# Mutating an antibody Fv against a Variovorax DUF1488 family protein

Target, a DUF1488 family protein from Variovorax: MRSRTPNPIPYRGFDILIQVDRAGDRIFGHADVFANDEFKARLSVGSTRRRTREIRDRLRCLAKSKVDVWALAGPSGAARPH

Starting Fv, numbered sequentially along each chain: VH: EVQLQESGPSLVKPSQTLSLTCSVTGDSSAAEGLSWIRKFPGNKLEYMGYIAYGGFKHYHPSLKSRISITRDTSKNQHYLQLSSVTTEDTATYYCANLNLDYWGEGTLVTVSA VL: DIVLTQSPATLSVTPGDSVSLSCRASQSVSFMLHWYQQKSHESPRLLIKYAKFLESGIPSRFSGSGSGTDFTLSINSVETEDFGMYFCQQGLSMPLTFGGGTKLEIK

Modelled complex:
């Protein structure tokens, strides 16, 4: 990856790291979600003819939605963010 | 240009801890995250995990109880530790960048009594 | 885990032949599929990223196609330096996984 390492995005006690890469007209990105420095999930988006900002925004929204689902499912024994 | 070089003991006894260093050189080496990959006899590749900027880590679930990936940014070095090794951990170990486009030369680690 | 199944396991050819190597994913990986070459005593070398885009410095006789679950690496007119192992790798979900490889060898 040629771009600089992005700053993590804090959200509800989680940290979200987004990386985006491009080849030709294809753009790819990942959001890695951590709770207390423990990896929880990778969410990925691929698209064509989109700007990097659009993919970063989509990944940010998808990651926050995933965190929201985990917070809703708290009684299942999942760790709750502090 | 970024260059990666693995180093460490080539022979480890069962039940011991395998410890490897990846030395990183190049203009942007201190800011990049790093992955560890191993290749078993028989050409099976396994992604072991990574450490990203800020120290965030991911470990392959099957290794989670035995693996530690760390770094020392002042030395431009990354470290892999794998505890309680068995002969099944015999493999060539590589470090690579997060997107796996730059790989080190690899170092063979044999686990044998 | 997403399993990548490569076929054939071994492909014996004469230089000048054109060949295709298959990679099939156990579930869709969209176009987040990459191809690597590994020759004896060397590290893996990225050939193609995102199913079809050649890395800088890779000869144009290599090409990639596919999306979803079925992917193909093609080599038009194999040259002697092309013999070695070929691996596919999916980048969609963790853990990242590799195929079992195809060995391209001289007939």
């Amino acid at each position: 990856m040629r771009s600089r390492t992005p700053n993590p995005i804090p959200y509800r006690g989680f940290d979200i790291l987004i990386q985006v890469d491009r080849a030709g007209d294809r753009i790819f990105g990942h959001a890695d979600v951590f709770a207390n420095d423990e990896f929880k999930a990778r969410l990925s988006v691929g698209s064509t003819r989109r700007r990097t900002r659009e993919i970063r925004d989509r990944l940010r929204c998808l990651a926050k939605s995933k965190v929201d689902v985990w917070a809703l499912a708290g009684p299942s024994g999942a760790a709750r963010p502090h | 240009e970024v260059q990666l070089q693995e180093s460490g003991p080539s022979l480890v006894k069962p039940s011991q801890t395998l410890s490897l260093t990846c030395s990183v050189t190049g203009d942007s080496s201190a800011a990049e995250g790093l992955s560890w990959i191993r290749k078993f006899p028989g050409n099976k590749l396994e992604y072991m995990g990574y450490i990203a900027y800020g120290g965030f880590k991911h470990y392959h679930p099957s290794l989670k109880s035995r693996i530690s990936i760390t770094r020392d940014t002042s030395k431009n070095q990354h470290y892999l530790q794998l505890s309680s090794v068995t002969t099944e951990d015999t493999a060539t170990y590589y470090c690579a960048n997060l997107n796996l486009d730059y790989w080190g030369e690899g170092t063979l680690v044999t686990v044998s009594a | 885990d997403i399993v990548l199944t490569q076929s054939p396991a071994t492909l014996s050819v004469t230089p000048g032949d054109s060949v295709s190597l298959s990679c099939r994913a156990s579930q869709s990986v969209s176009f987040m599929l990459h191809w690597y070459q590994q020759k004896s005593h060397e590290s893996p070398r990225l050939l193609i990223k995102y199913a079809k885009f050649l890395e800088s410095g890779i000869p144009s006789r290599f090409s990639g196609s596919g999306s979803g679950t079925d992917f193909t690496l093609s080599i038009n007119s194999v040259e002697t330096e092309d013999f070695g192992m070929y691996f596919c790798q999916q980048g969609l979900s963790m853990p990242l996984t590799f195929g079992g490889g195809t060995k391209l060898e001289i007939k």

Every structure and outcome here is a computational prediction, and none comes from an assay.

## The CDR3 loops

Round 1 is heavy-chain D101F + light-chain G91Y. Our model suggests that the pair has little effect on recognition of the target, so the starting design remains the template. Position 101 has no steady contact before or after. Where G91 only grazes target R42, Y91 forms a backbone hydrogen bond with it and packs on target H30. The heavy chain gains hydrogen bonds to target F39 and Q19, but light-chain K49 loses its salt bridge to target D21 and some packing disappears. Gains and losses may cancel.

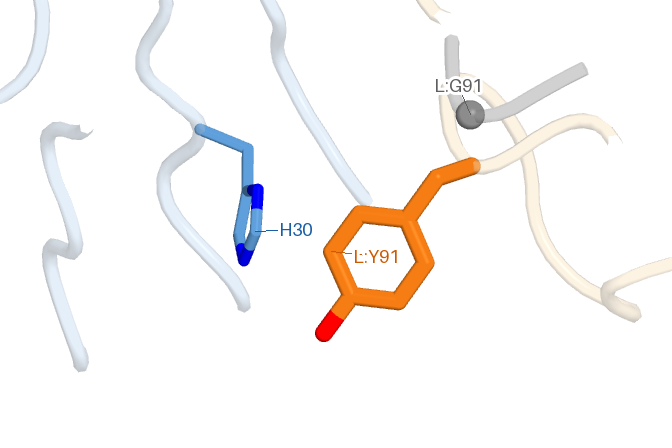
Light-chain G91Y beside target H30, with the old side chain in gray, the new one in orange and the target in blue. Here and below, any dashes link polar atoms that lie close in one sampled model; the discussion ignores those that don't recur across predictions.

Round 2 is heavy-chain N97Q. Its affinity is estimated to be close to the template's, and it is not kept. Neither amide side chain steadily touches the target, so the extra methylene probably has little to act on.

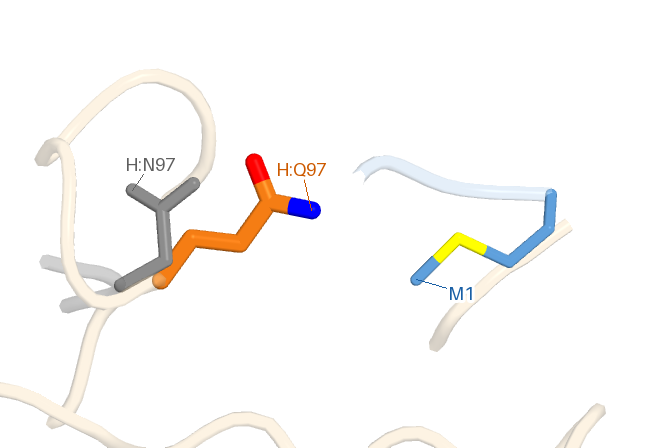
Heavy-chain N97Q, shown with target M1.

## The light-chain loops around target D21, F28 and R42

Round 3 is light-chain Y50K. The predicted verdict is strongly destabilizing for binding. In the template, this CDR-L2 tyrosine hydrogen-bonds to target D21, packs on D21, A23 and F28, and makes a backbone hydrogen bond with R26. The variant cannot be placed confidently on the target. Lysine might seem a good partner for an aspartate, but it probably cannot replace the ring's broad packing surface.

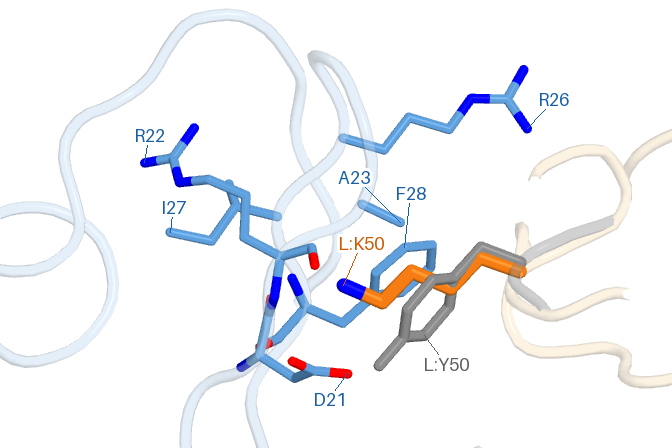
Light-chain Y50K laid onto the template's pose, near target D21, A23, R26 and F28.

Round 4 is light-chain F31R + Y50L. Relative to the template, the pair is predicted to reduce binding sharply, and again no reliable complex emerges. F31 normally packs on target R26, F28 and G46, so an arginine there could bring like charges together. Leucine at 50 offers neither a ring nor a hydroxyl. Either mutation could be responsible.

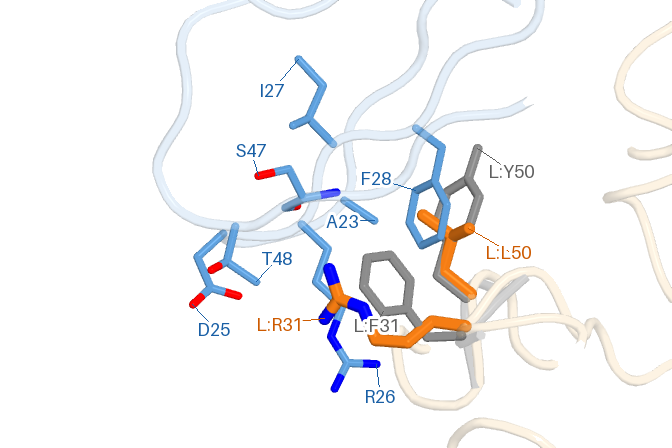
Light-chain F31R + Y50L laid onto the template's pose, near target A23, R26 and F28.

Round 5 is light-chain G91S. This binder is predicted to be much tighter, and it becomes the template. The glancing contact with target R42 turns into a backbone hydrogen bond. Elsewhere, heavy-chain Y53 gains a hydrogen bond to target N7, light-chain K49 gains one to the target R22 backbone, and light-chain F53 reaches target F28, while several contacts with target R26 go.

Serine may steady CDR-L3, since it allows less backbone freedom than glycine. Y91 also bonded to R42 without a net gain, though with a second mutation present, so that bond is probably only part of the explanation.

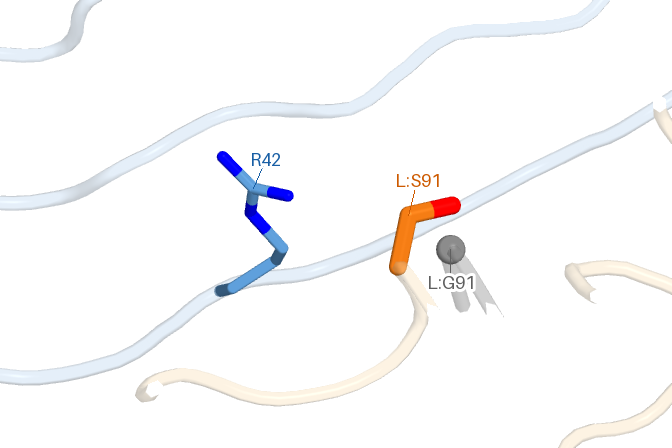
Light-chain G91S beside target R42.

## The CDR2 regions and light-chain position 32

Round 6 is heavy-chain F56L + light-chain K49N. Our model suggests that the pair severely hinders recognition, leaving no dependable pose. In the template, F56 packs on target P8, D15 and F34. K49, a framework residue, forms a salt bridge with target D21, hydrogen-bonds to the R22 backbone and packs on A23. Asparagine lacks lysine's charge and reach, but this round cannot separate that loss from the smaller side chain at 56.

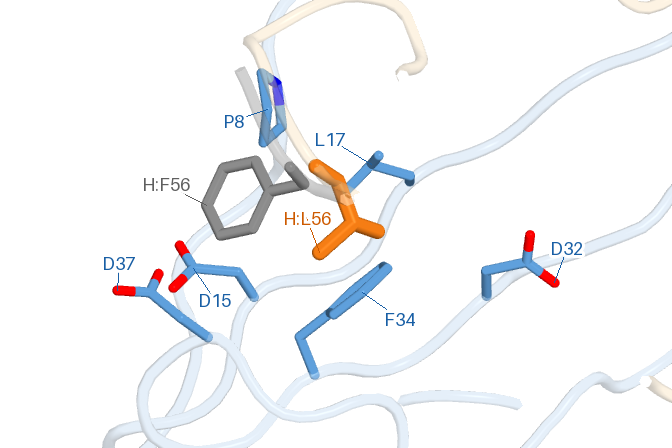
Heavy-chain F56L laid onto the template's pose, near target P8, D15, L17 and F34.

Round 7 is light-chain F53K. Its affinity is estimated to be far below the template's. The phenylalanine lies across target A23, G24, R26 and F28, whereas lysine keeps only A23. The hydrogen bonds to target N7 and R22 gained in round 5 disappear, and the older R26 contacts return. A flat ring likely suits this patch better than a flexible, positive side chain next to an arginine.

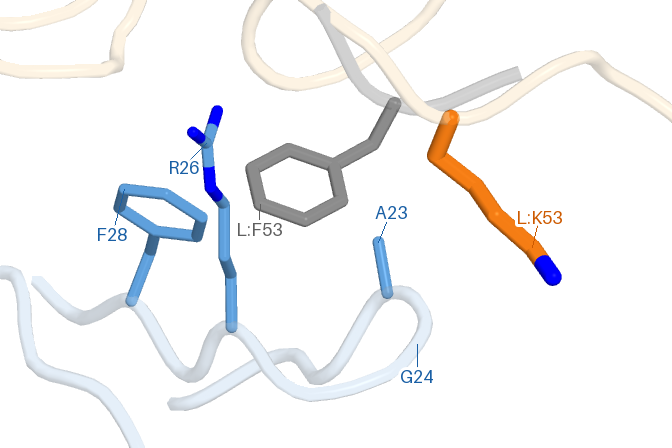
Light-chain F53K with target A23, G24, R26 and F28.

Round 8 is light-chain M32R. The computed verdict is heavily destabilizing for binding. Methionine packs on target F28, S44 and V45, and the arginine variant yields no trustworthy arrangement. In this template, putting a charge into that partly nonpolar contact may cost more than it returns.

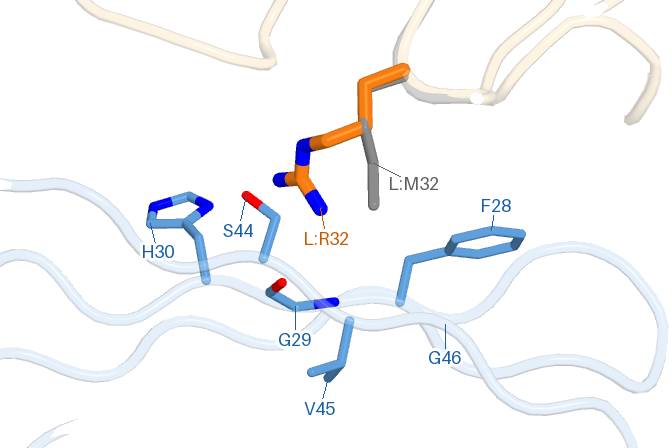
Light-chain M32R laid onto the template's pose, near target F28, S44 and V45.

Round 9 is heavy-chain F56L + H58F. The pair is predicted to improve binding, and the variant becomes the template. L56 keeps the packing on target P8, D15 and F34, and F58 sits on target F39 as histidine did. Heavy-chain L98 also begins packing on target Q19.

A less polar ring may be a better match for F39, although neither mutation is tested alone. Leucine is evidently acceptable at 56 here, which makes light-chain K49N the likelier problem in round 6.

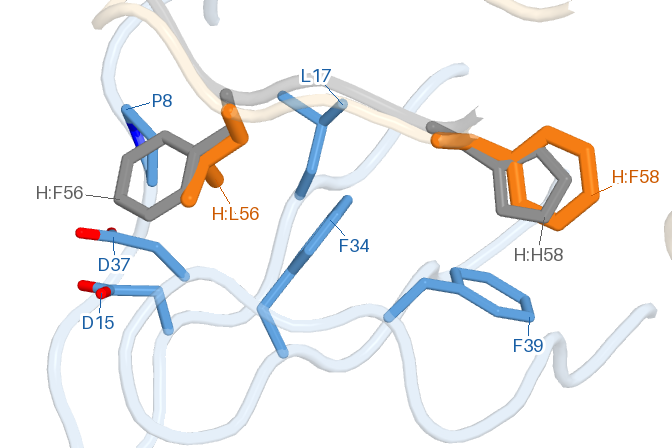
Heavy-chain F56L + H58F with target P8, D15, F34 and F39.

Round 10 tries light-chain M32R on this updated template. The binder is again predicted to be much looser, and the mutation is discarded. Methionine's packing on target F28, S44 and V45 is given up with no convincing pose to replace it, so the CDR-H2 mutations do not rescue the arginine.

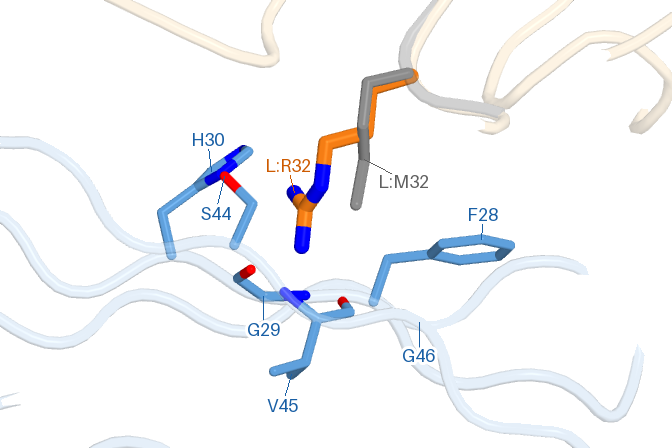
Light-chain M32R laid onto the updated template's pose, near target F28, S44 and V45.

## The target's F34, F39 and R42 surface

Round 11 is light-chain L92T + M94Y. Our model suggests that the pair hinders recognition. L92 makes a backbone hydrogen bond with target S44, while T92 loses it and merely brushes R42. Y94 keeps methionine's packing on target F39 and R42 and adds a hydrogen bond to R42. The branched threonine may shift the loop, or the tyrosine may fit poorly. In either case, a new hydrogen bond does not guarantee a better design.

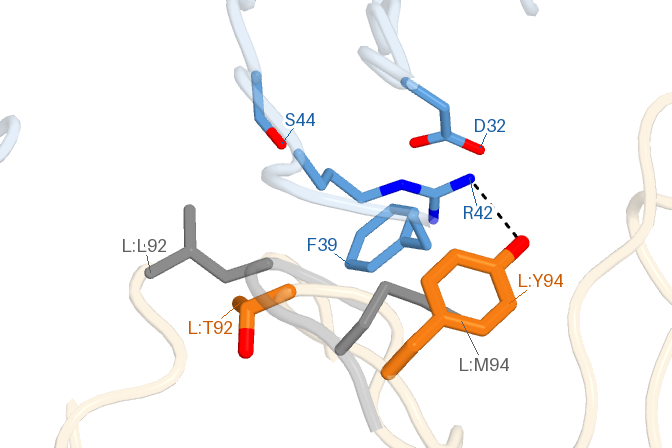
Light-chain L92T + M94Y with target F39, R42 and S44.

Round 12 is heavy-chain Y50I + L56T. Affinity is estimated to be much lower than the template's. Y50 packs on target L17 and F34 and hydrogen-bonds to D32, but isoleucine makes no lasting contact. Threonine at 56 holds on to target F34 and loses P8 and D15. Both replacements are shorter and probably leave this surface poorly covered, though their separate costs are unknown.

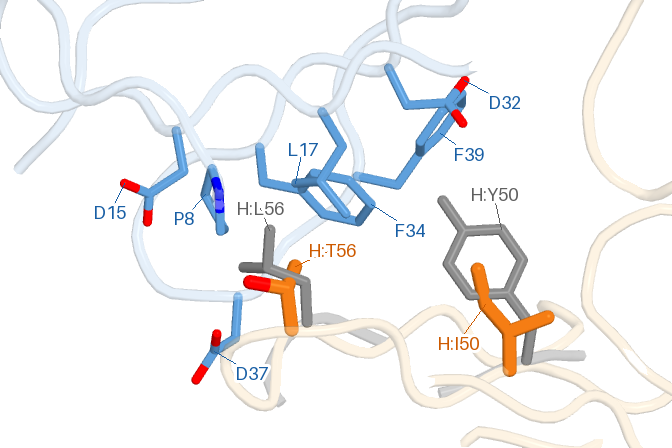
Heavy-chain Y50I + L56T with target P8, D15, L17, D32 and F34.

## Near the target's N-terminus

Round 13 is heavy-chain G33M. The predicted verdict is neutral for binding, so the template keeps its glycine. Methionine reaches target T5 from a CDR-H1 position that had no steady contact, and heavy-chain Y53 picks up target P8. Both target residues lie in the N-terminal loop, which may be too mobile to reward extra packing.

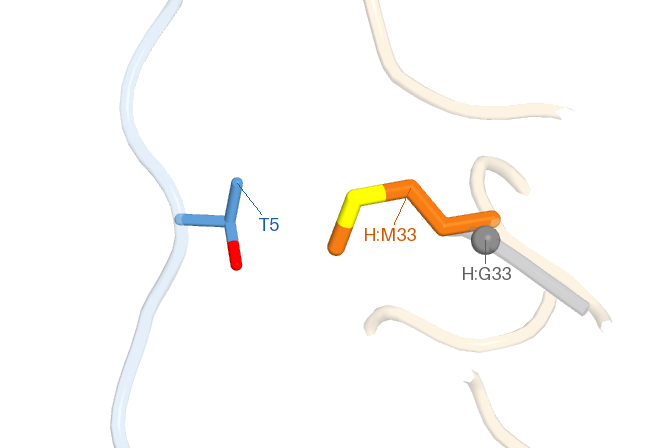
Heavy-chain G33M beside target T5.

Round 14 is heavy-chain D101N. It is predicted to do essentially nothing to binding and is not carried forward. Aspartate only skims target M1 and R2, and asparagine has no steady partner. Together with round 1, this suggests that the charge at 101 matters little.

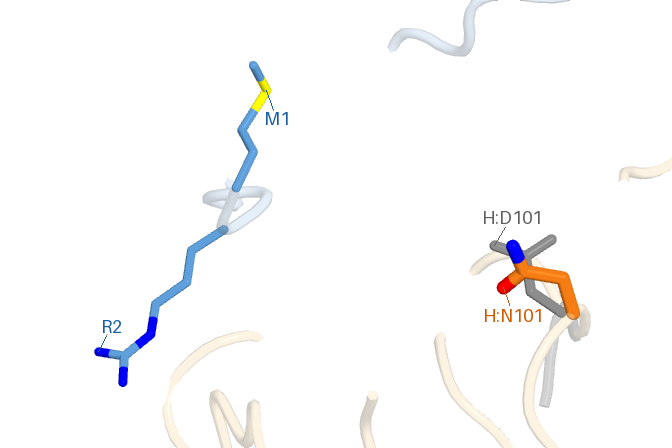
Heavy-chain D101N, shown with target M1 and R2.

## CDR-L1 and the surrounding loops

Round 15 is light-chain S30D + M32R. This binder is predicted to be tighter, and it becomes the template. R32 gives up methionine's packing on target F28 and V45, still packs on S44, and forms hydrogen bonds to S44 and the backbone of G29 and V45. Position 30 has no steady target contact as either serine or aspartate.

M32R alone fared very badly on the same template in round 10, so D30 makes the difference. It may offset the added positive charge or help orient the arginine, but the target contacts do not show how. S30D is not tested by itself.

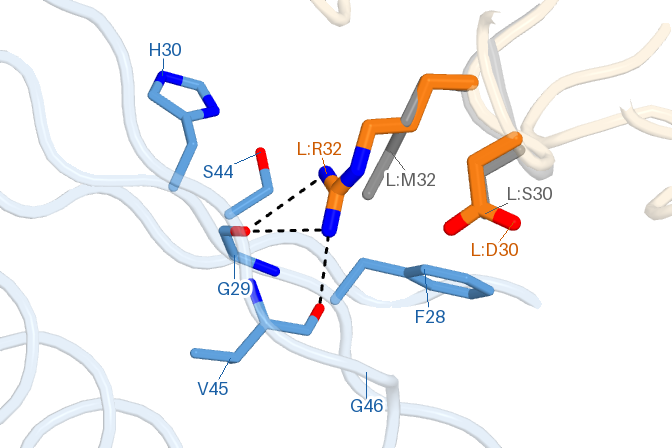
Light-chain S30D + M32R with target F28, G29, S44 and V45.

Round 16 is light-chain Y50F + L96F. Our model suggests that the pair greatly hinders recognition. F50 still packs on target D21 and F28 but loses A23 and, lacking a hydroxyl, the hydrogen bond to D21. F96 packs on target R42, which leucine hardly touched, while light-chain R32 loses its hydrogen bond to target S44. The missing hydroxyl is a plausible cause, as is crowding by F96.

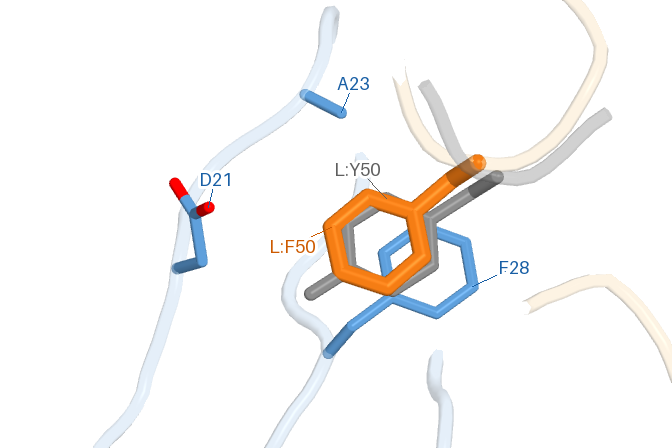
Light-chain Y50F with target D21, A23 and F28.

Round 17 is light-chain M94F. Its affinity is estimated to be lower than the template's. Both side chains pack on target F39 and R42, so the contacts do not explain the drop. Since the Y94 variant also lost ground, flexible methionine may fit here better than a rigid ring.

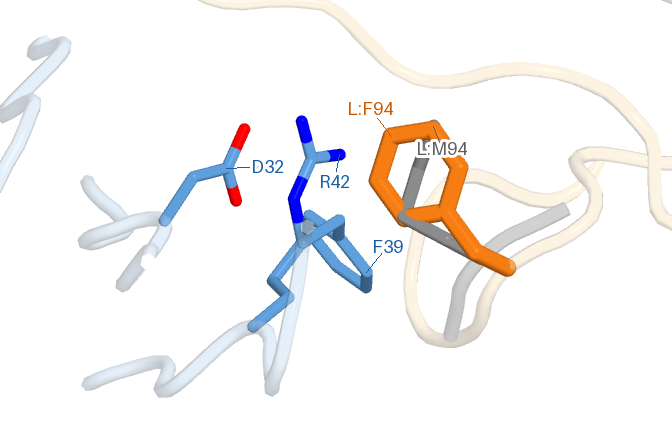
Light-chain M94F with target D32, F39 and R42.

Round 18 is heavy-chain L34A + light-chain D30S. The predicted verdict is strongly destabilizing for binding, with no credible pose, and the template stands. Neither original residue steadily touches the target. The reversion leaves light-chain R32 without D30, as in rounds 8 and 10, which could account for the result. L34A may also loosen the heavy chain's internal packing.

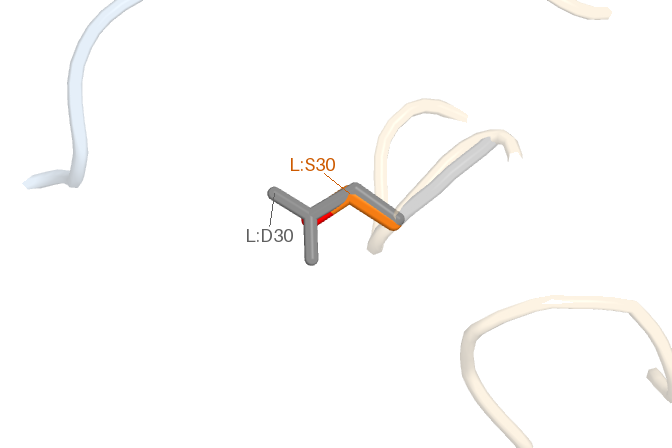
Light-chain D30S laid onto the template's pose, with no target residue close enough to draw.

## What this target wants from a binder

The best design comes from round 15 and is predicted to bind far better than the start. It carries heavy-chain F56L + H58F and light-chain S30D + M32R + G91S.

Final sequence: VH: EVQLQESGPSLVKPSQTLSLTCSVTGDSSAAEGLSWIRKFPGNKLEYMGYIAYGGLKFYHPSLKSRISITRDTSKNQHYLQLSSVTTEDTATYYCANLNLDYWGEGTLVTVSA VL: DIVLTQSPATLSVTPGDSVSLSCRASQSVDFRLHWYQQKSHESPRLLIKYAKFLESGIPSRFSGSGSGTDFTLSINSVETEDFGMYFCQQSLSMPLTFGGGTKLEIK

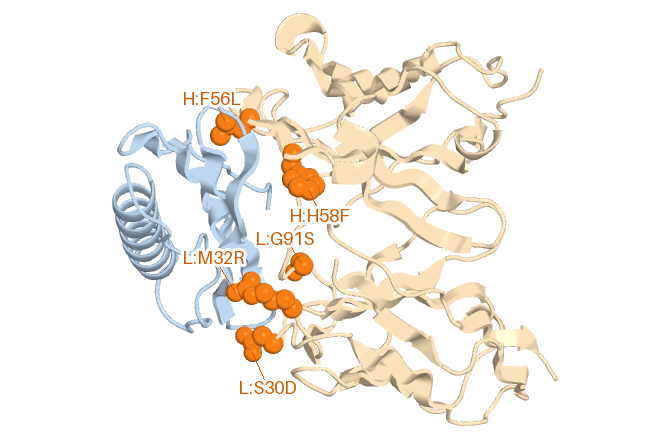
The whole final complex, with the target in pale blue, the binder in pale orange and the side chains that differ from the start as orange spheres.

On the light chain, the predictions favor Y50 and K49 as polar partners for target D21, with the Y50 and F53 rings covering target A23 and F28. They favor serine at 91 for a backbone bond to target R42, and flexible methionine at 94 against target F39 and R42. Arginine at 32 supplies hydrogen bonds around target G29, S44 and V45, but is favored only alongside aspartate at 30.

On the heavy chain, they favor Y50 for target D32 and F34, a sizeable hydrophobic residue at 56 for P8, D15 and F34, and phenylalanine at 58, tested together with L56, for F39. Heavy-chain Y53 on target N7 and K64 on target E38 also stay in the modelled interface, though neither is mutated.

The predictions argue against lysine at light-chain 50 or 53, aromatic rings at light-chain 94, and light-chain R32 without D30. Light-chain K49N and shortening heavy-chain 50 and 56 also look risky, on evidence from paired mutations. The substitutions tried at heavy-chain 33, 97 and 101 offer little predicted gain.